# Side-chain edits to a minibinder against serine acetyltransferase

The target is serine acetyltransferase from Gammaproteobacteria.

Target sequence: MTYQRPTRYFNAVSLYRCYRGDPGTGFTPLRKFAEALNYFLFNCSIPAACVIGDRTYCSHRGMSVVIHPQSVIGDDCVIGTCVTLGGRGKGMEGAPRIGNNVYIATGAKILGPVSIGDNAVIGANSVVLHDVAANQTVVGIPATPLPAQPRDSSEMAA

Starting binder sequence: SEREELKRAIREFFRRVESEFDRILRRLERELRENSGDSRRYREYASEYRAQAENYRRYQRIKRKIERILLGD

Predicted starting complex, target first:
Amino acid sequence: MTYQRPTRYFNAVSLYRCYRGDPGTGFTPLRKFAEALNYFLFNCSIPAACVIGDRTYCSHRGMSVVIHPQSVIGDDCVIGTCVTLGGRGKGMEGAPRIGNNVYIATGAKILGPVSIGDNAVIGANSVVLHDVAANQTVVGIPATPLPAQPRDSSEMAA
Amino acid sequence: SEREELKRAIREFFRRVESEFDRILRRLERELRENSGDSRRYREYASEYRAQAENYRRYQRIKRKIERILLGD
């Protein structure tokens, strides 16, 4: 783990857990109402239909997070502010599939039917257009793997 | 009726949200008690408690408006 994780408190994902559900289950008007409440309370767009695993949360309560309804996010992830999990349009149908223990730094955009492997780190303000391997750190626009480098306290001290 | 079913569902949703807030606030209250002798940790938990309490009050204001407009309460 490259980063000390932000403390988890009641956040946009906490509220999402109160209204999440499979398509066709529960009340559609209730679901839309609950999504609007999340928008007003935490300034996010997190649809009931997306899948977010256990202990995954948004830092800074979820400010400006937008998640595509077909997104799948595993367990133990951190979602930074201003993160977008989105589509890429016709010919690139689908949404991101995020593994477990993934750190998605502030401002990252993960777009289209890409897979993000377990323990990956997605750099701040990066634009991810291709699959990311497990344990990989990617940065930049478009995002590319960082060269192998120490991921320890020296990085934080610099 | 369908309208009464929706009203019950919205009230149940509010109960779930309030349960989650209560769980968080109770935890923070315990941390404050358990860390009263550690001024740094106490200040950190106190700051977070105030933030979550404010967030709950904001939720309550929104909920009351919704109850009046949509539920007729």

All structures and effects on binding described here are computed predictions, not measurements.

## Ala9Gly

Ala9, in the binder's first helix, rests against target Phe27. The Ala9Gly mutant is predicted to bind more strongly than the starting design and becomes the incumbent, the best design so far and the basis for further edits. Gly9 only grazes target Leu30, but binder Leu6 gains contact with target Pro29 and Leu30, and binder Ile10 with target Phe33. Removing the methyl group may let the helix settle closer, offsetting glycine's usual cost to helical stability.

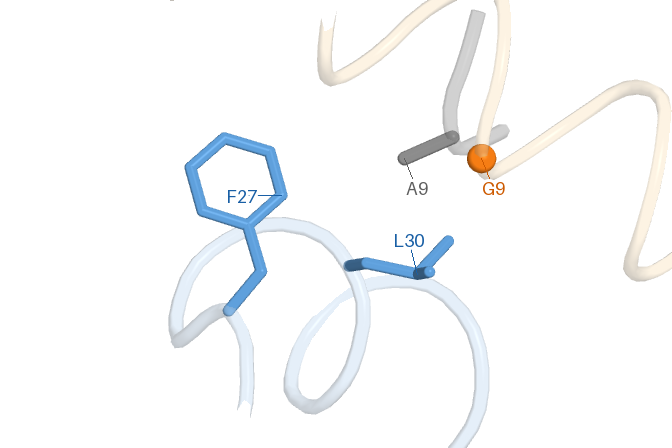
Ala9Gly near target Phe27 and Leu30, with the old residue in gray, the new in orange and the target's in blue. Here and below, any dashes link polar atoms that lie close in one sampled model; the text goes by what most predictions agree on, which may be fewer bonds.

## Phe14Val

Phe14, in the first helix, lies against target Phe33. Under Phe14Val, interaction with the target is predicted to be disfavoured, and the incumbent stays. The mutant cannot be placed reliably on the target. Valine is probably too short to replace the contact between aromatic rings, and its branched shape suits helices poorly.

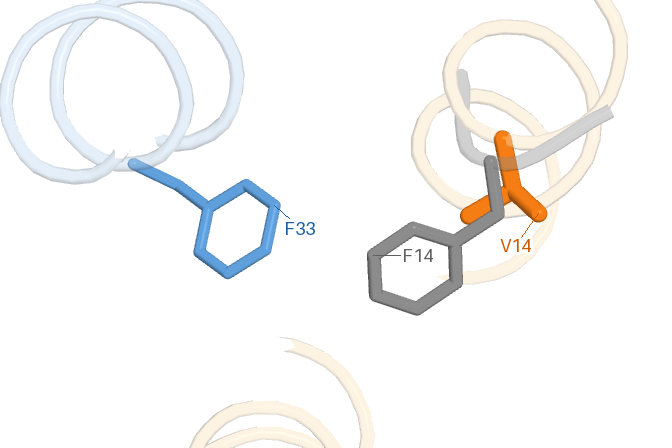
Phe14Val beside target Phe33.

## Asn35His

Asn35, in the first helix, has no consistent partner on the target. Set against the incumbent, Asn35His is predicted to roughly match it and is not kept. Histidine finds no lasting contact either, suggesting that this position contributes little to the interface.

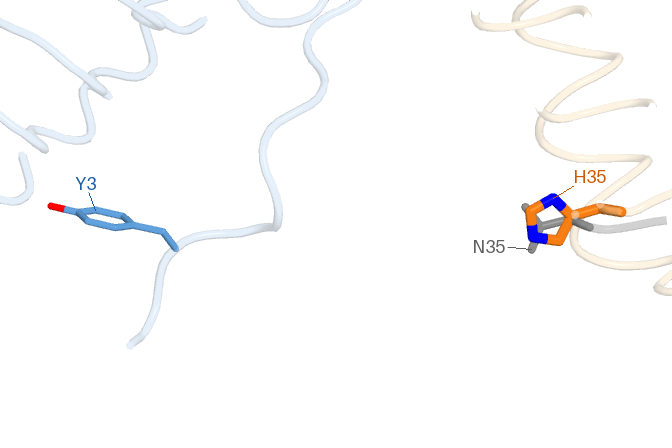
Asn35His with target Tyr3.

## Arg27Glu + Glu31Asp

In the first helix, Arg27 brushes target Gln4 and Arg5, while Glu31 hydrogen-bonds to target Tyr3. The double mutant is expected to bind about as strongly as the incumbent, which stands. Glu27 has no stable contact, Asp31 forms a salt bridge with target Arg8, and binder Gln52 loses its packing against target Phe10. These gains and losses may cancel.

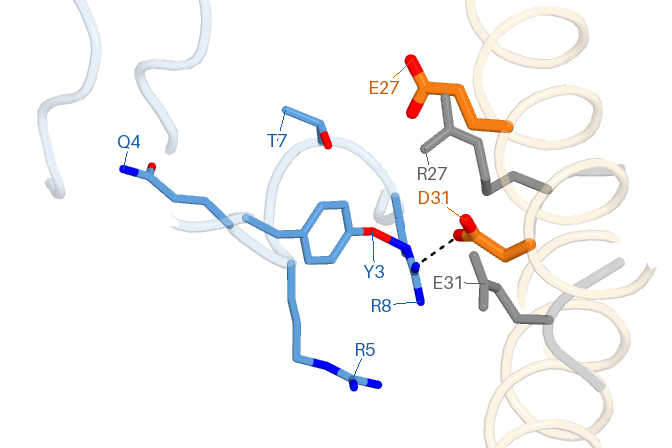
Arg27Glu + Glu31Asp with target Tyr3, Gln4, Arg5 and Arg8.

## Arg58Phe

Arg58, in the binder's second helix, hydrogen-bonds to the backbone of target Phe40 and Leu41 and leans on the latter residue. With Arg58Phe, the modelled interaction is less favourable, and the edit is dropped. No dependable bound arrangement emerges. A phenyl ring cannot donate hydrogen bonds, so the likely lesson is that hydrophobic bulk does not replace arginine's hold on the backbone.

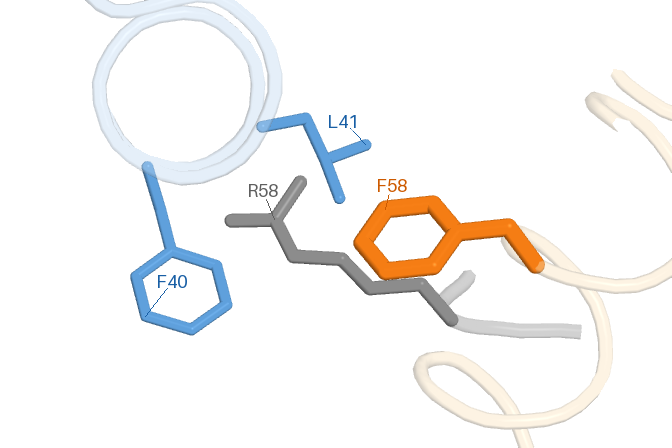
Arg58Phe beside target Phe40 and Leu41.

## Leu6Ala

Leu6, early in the first helix, nestles among target Phe27, Pro29 and Leu30. Leu6Ala is predicted to underperform the incumbent and is discarded. Its position on the target is uncertain, but a lone methyl group presumably leaves much of this hydrophobic patch uncovered.

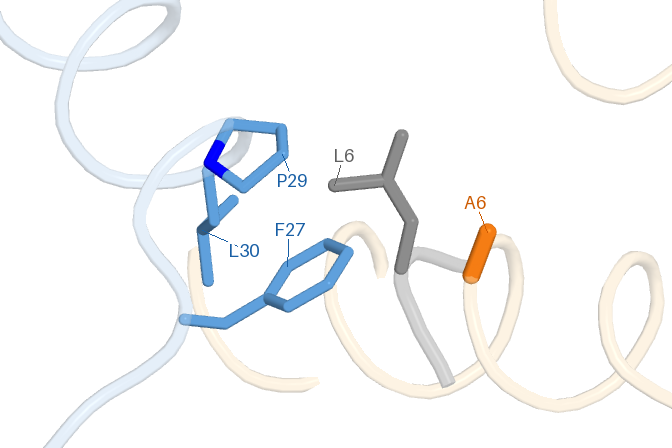
Leu6Ala with target Phe27, Pro29 and Leu30.

## Leu6Val

Here valine replaces the same leucine, which touches target Phe27, Pro29 and Leu30. The mutant is predicted to bind less strongly, so Leu6 remains. Again there is no trustworthy model of the complex. Together with alanine, valine suggests that being nonpolar is insufficient and that the site needs leucine's reach.

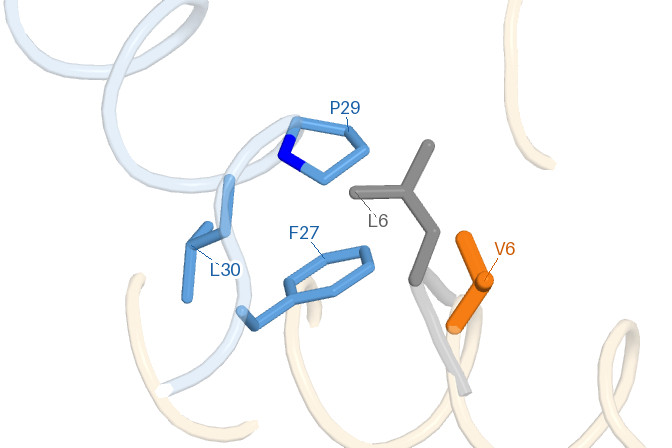
Leu6Val with target Phe27, Pro29 and Leu30.

## Phe21Leu + Tyr45Trp + Gln52Trp

Phe21, in the first helix, contacts target Phe10. In the second, Tyr45 hydrogen-bonds to target Tyr3, while Gln52 touches target Tyr9 and Phe10 and bonds to the latter's backbone. Under these edits, the predicted interaction is essentially unaffected, and none is kept. Leu21 still reaches target Phe10, but neither tryptophan engages consistently. New salt bridges, from binder Glu44 to target Arg5 and binder Glu54 to target Arg61, may compensate.

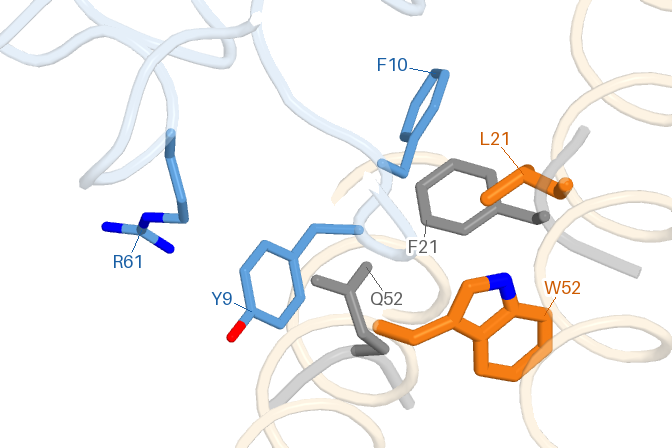
Phe21Leu and Gln52Trp with target Tyr9, Phe10 and Arg61.

## Glu5Arg + Ile66Val

Glu5, in the first helix, lies against target Phe27, and Ile66, in the second, against target Phe33. The pair is predicted to outperform the incumbent, and both edits are carried forward. Arg5 and Val66 keep the same partners, so the contacts do not explain the gain, and neither edit can be credited alone.

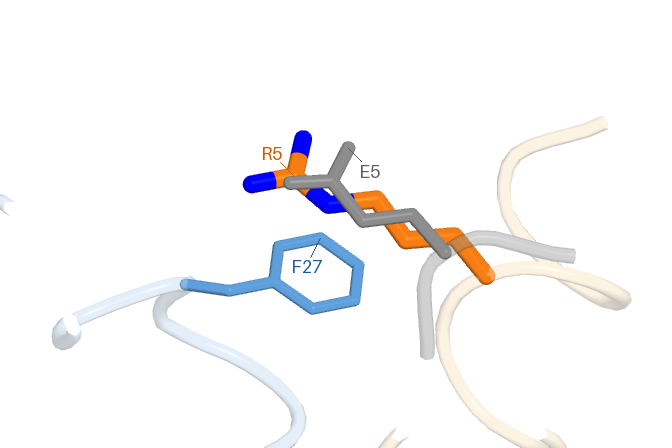
Glu5Arg beside target Phe27.

## Asn55Trp

Asn55, in the second helix, makes only glancing contact with target Phe42 and Arg61. The Asn55Trp mutant is expected to bind more strongly and becomes the incumbent. Trp55 presses against target Phe10, Leu41 and Phe42. Its broad indole ring probably fills a hydrophobic space between the target's loop and helix that the small, polar asparagine leaves open.

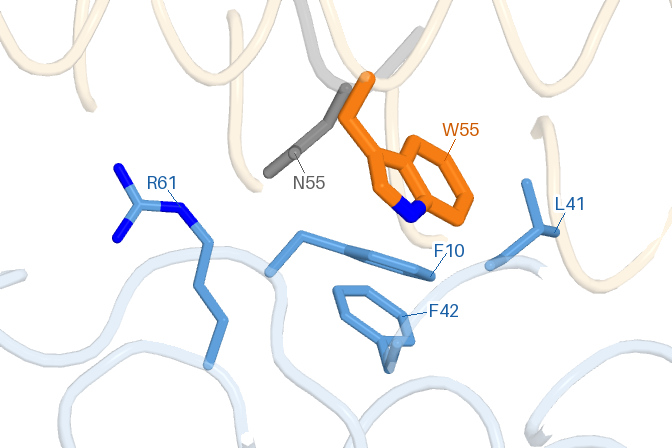
Asn55Trp among target Phe10, Leu41, Phe42 and Arg61.

## Phe13Leu + Arg27Glu + Ala51Gly

Phe13, in the first helix, sits among target Leu15, Cys18, Tyr19, Phe33, Ala34 and Leu37. Binder Arg27 skims target Arg8, and Ala51, in the second helix, skims target Arg61. Under the triple mutant, interaction is predicted to be favoured, and all three edits join the incumbent.

Leu13 retains only target Cys18, Phe33 and Ala34, Glu27 and Gly51 remain marginal, and binder Val17 loses target Leu15. These reduced contacts offer no explanation for the improvement, and the responsible edit is not isolated.

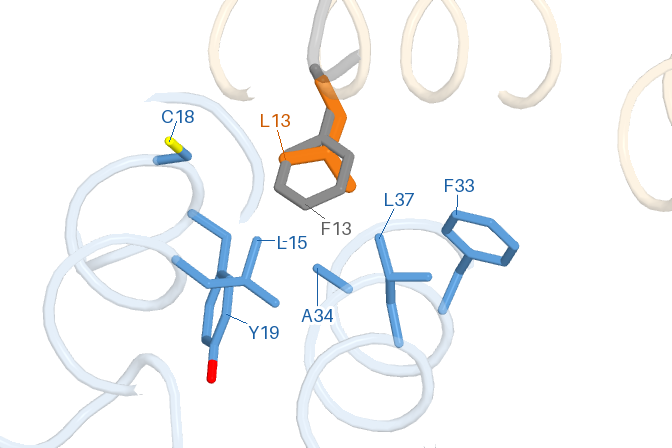
Phe13Leu among target Leu15, Cys18, Tyr19, Phe33, Ala34 and Leu37.

## Leu28Lys

Leu28, in the first helix, scarcely reaches target Arg8. In the predictions Leu28Lys stands about level with the incumbent, and it is not adopted. Lys28 lies along target Thr7 and Tyr9 and hydrogen-bonds to the Thr7 backbone, while binder Glu31 also bonds to that threonine. These polar contacts may only repay the cost of displacing water.

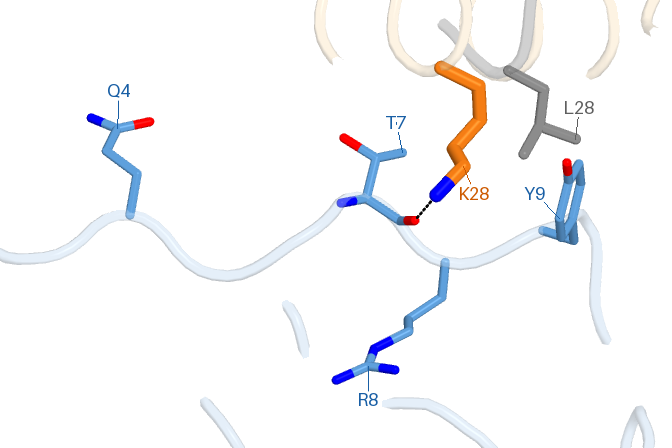
Leu28Lys with target Gln4, Thr7, Arg8 and Tyr9.

## Arg16Met

Arg16, in the first helix, rests on target Cys18 and hydrogen-bonds to its backbone. The Arg16Met mutant is predicted to bind about as strongly, so the incumbent is unchanged. Methionine keeps the packing without the bond, and binder Glu31 gains a salt bridge with target Arg5. Either a flexible chain against the cysteine suffices, or the new bridge masks a loss.

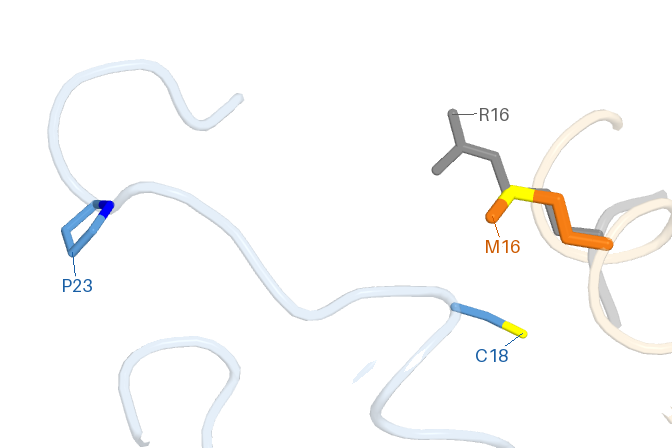
Arg16Met near target Cys18 and Pro23.

## Arg41His

Arg41, in the second helix, lightly touches target Thr2 and Tyr3. Under Arg41His, the computed interaction is largely unaffected, and the edit is set aside. His41 has no persistent partner, while binder Ile24 gains contact with target Arg8. The arginine's hold on the target's terminus probably matters little.

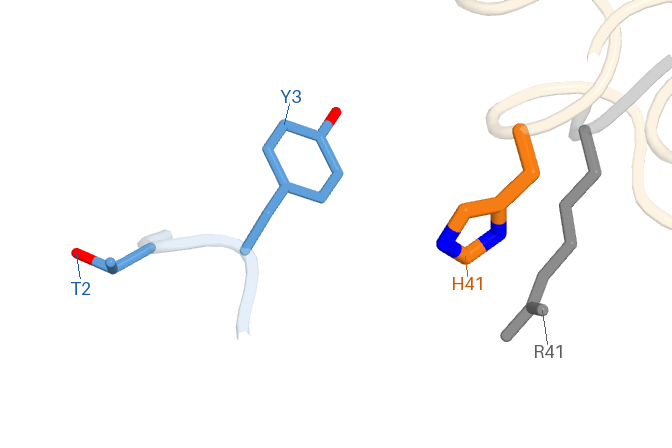
Arg41His with target Thr2 and Tyr3.

## Arg5Phe + Arg16Tyr

Binder Arg5 contacts target Phe27, while binder Arg16 lies on target Cys18 and bonds to its backbone. This pair is predicted to fall far below the incumbent and is rejected. Both rings keep the respective partners, but the hydrogen bond disappears. Binder Val17 also loses target Cys18, and binder Trp55 exchanges target Phe10 for Arg61.

Since Arg16Met gives up the same bond without evident cost, that loss alone is an unlikely cause. The rigid rings may instead shift the binder, although their separate effects are unknown.

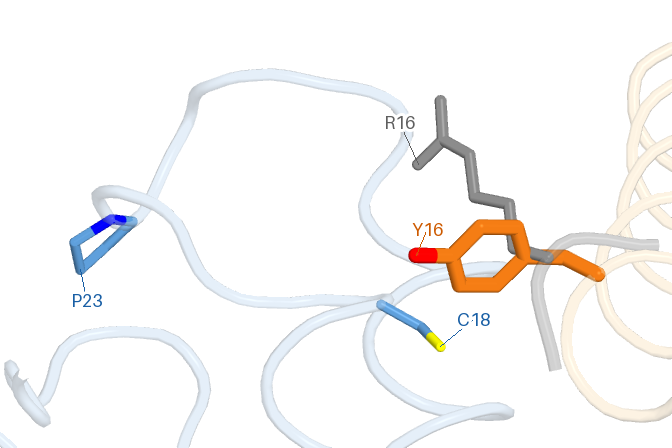
Arg16Tyr near target Cys18 and Pro23.

## Glu31Asp

In the incumbent, Glu31 lies against target Arg8 and forms a salt bridge with it. The Glu31Asp mutant is predicted to bind more strongly and is carried forward. Asp31 hydrogen-bonds to target Tyr9, which also gains contact with binder Tyr45. The shorter side chain may help seat this target loop. The benefit seems to depend on context, because the same edit, paired with Arg27Glu in an earlier incumbent, engages target Arg8 and brings no gain.

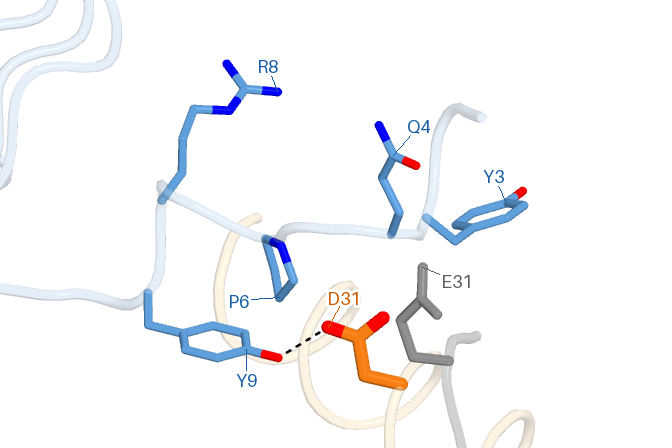
Glu31Asp with target Tyr3, Pro6, Arg8 and Tyr9.

## Phe14Tyr + Phe21His + Arg30Phe

Along the first helix, Phe14 meets target Phe33, Phe21 meets target Phe10, and Arg30 has no regular partner. With these edits, interaction is expected to be disfavoured, and the incumbent holds. Tyr14 and His21 only graze their partners, and Phe30 remains unengaged. Binder Leu28 and Asp31 lose their packing and hydrogen bond, respectively, with target Tyr9, and binder Tyr45 loses target Pro6. More polar rings may suit the target's phenylalanines poorly, though no single edit can be blamed.

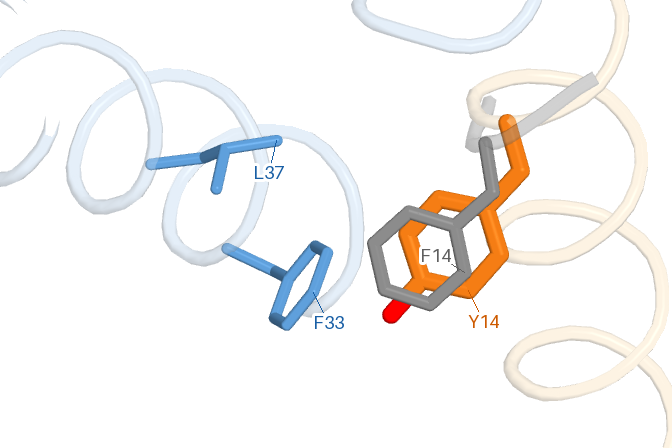
Phe14Tyr near target Phe33 and Leu37.

## Gly51Ala + Gln52Asn

In the second helix, Gly51 brushes target Arg61, while Gln52 rests on target Phe10 and bonds to its backbone. The pair is predicted to underperform the incumbent and is not retained. Ala51 touches target Tyr9 and makes a backbone hydrogen bond to target Arg61. Asn52 bonds to the backbone of target Arg8 and Phe10 but lacks glutamine's packing.

Elsewhere, binder Val17, Leu28 and Leu70 gain target Phe10, Arg8 and Phe33, respectively. However, binder Phe14 loses target Phe33, and binder Ile24 and Leu28 lose target Tyr9. The packing lost against these rings may outweigh the additions.

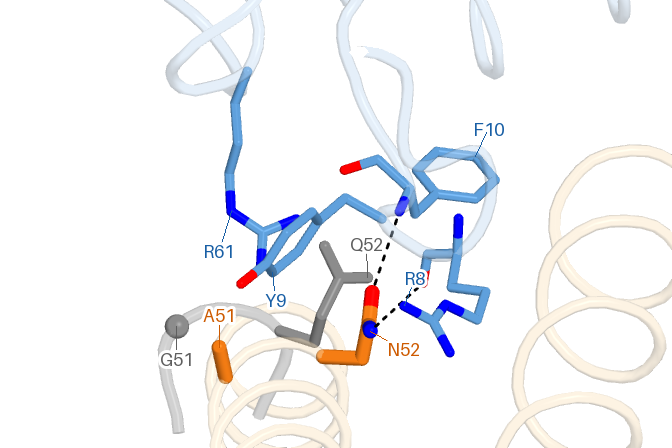
Gly51Ala + Gln52Asn with target Arg8, Tyr9, Phe10 and Arg61.

## Ile10Glu + Phe21Tyr + Glu27Ala

In the first helix, Ile10 contacts target Phe33, Phe21 contacts target Phe10, and Glu27 just reaches target Tyr9. The mutant is predicted to bind far less strongly, leaving the incumbent in place. No reliable complex is obtained, so its contacts are unknown. Placing a charged glutamate against a hydrophobic ring is a plausible cause, but the other edits may contribute.

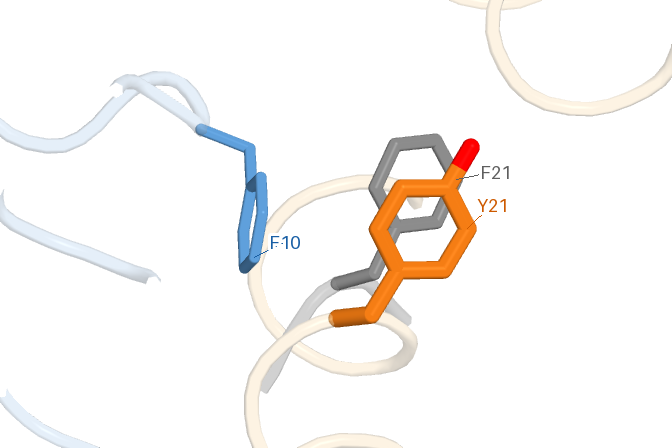
Phe21Tyr beside target Phe10, with the mutant overlaid on the incumbent's pose.

## The final design and what the target favours

The best design carries Glu5Arg + Ala9Gly + Phe13Leu + Arg27Glu + Glu31Asp + Ala51Gly + Asn55Trp + Ile66Val. Its interface is modelled with confidence, and it is predicted to bind far better than the starting design.

Final binder sequence: SERERLKRGIRELFRRVESEFDRILRELERDLRENSGDSRRYREYASEYRGQAEWYRRYQRIKRKVERILLGD

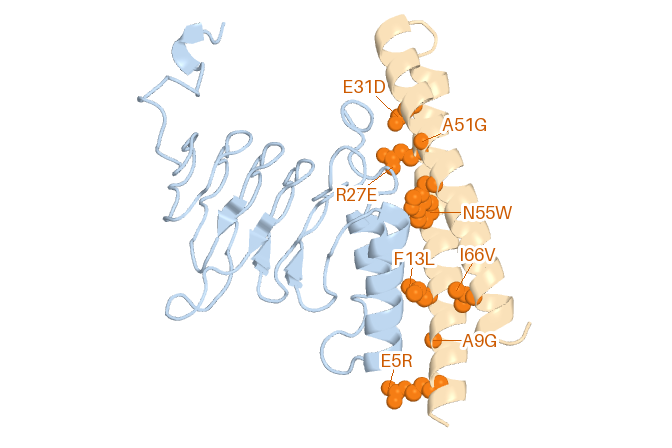
The final complex, with the target in pale blue, the binder in pale orange and side chains that differ from the start as orange spheres.

The predictions favour hydrophobic cover over the target surface running from Phe27 to Ala34 and around Cys18. On the binder, this means leucine's reach at position 6, nonpolar side chains at 10, 13, 17 and 66, and phenylalanine at 14, with glycine at 9 apparently allowing a close approach. Position 16 accepts a long, flexible arginine or methionine.

Around target Phe10, Leu41 and Phe42, they favour a large aromatic residue at binder position 55, supported by nonpolar residues at 21, 24 and 62 and by backbone hydrogen bonds from binder Gln52 and Arg58. Target Tyr9 is best served in this background by a short hydrogen-bonding aspartate at 31, with packing from binder Ile24, Leu28 and Tyr45.

The predictions argue against shrinking binder Leu6 or Phe14 and against exchanging Arg58 for phenylalanine. Less certainly, because the edits come in groups, they discourage charge at binder position 10, polar rings at 14 and 21, aromatics at both 5 and 16, and Gly51Ala + Gln52Asn. Extra polar contacts at the periphery do not by themselves improve predicted binding.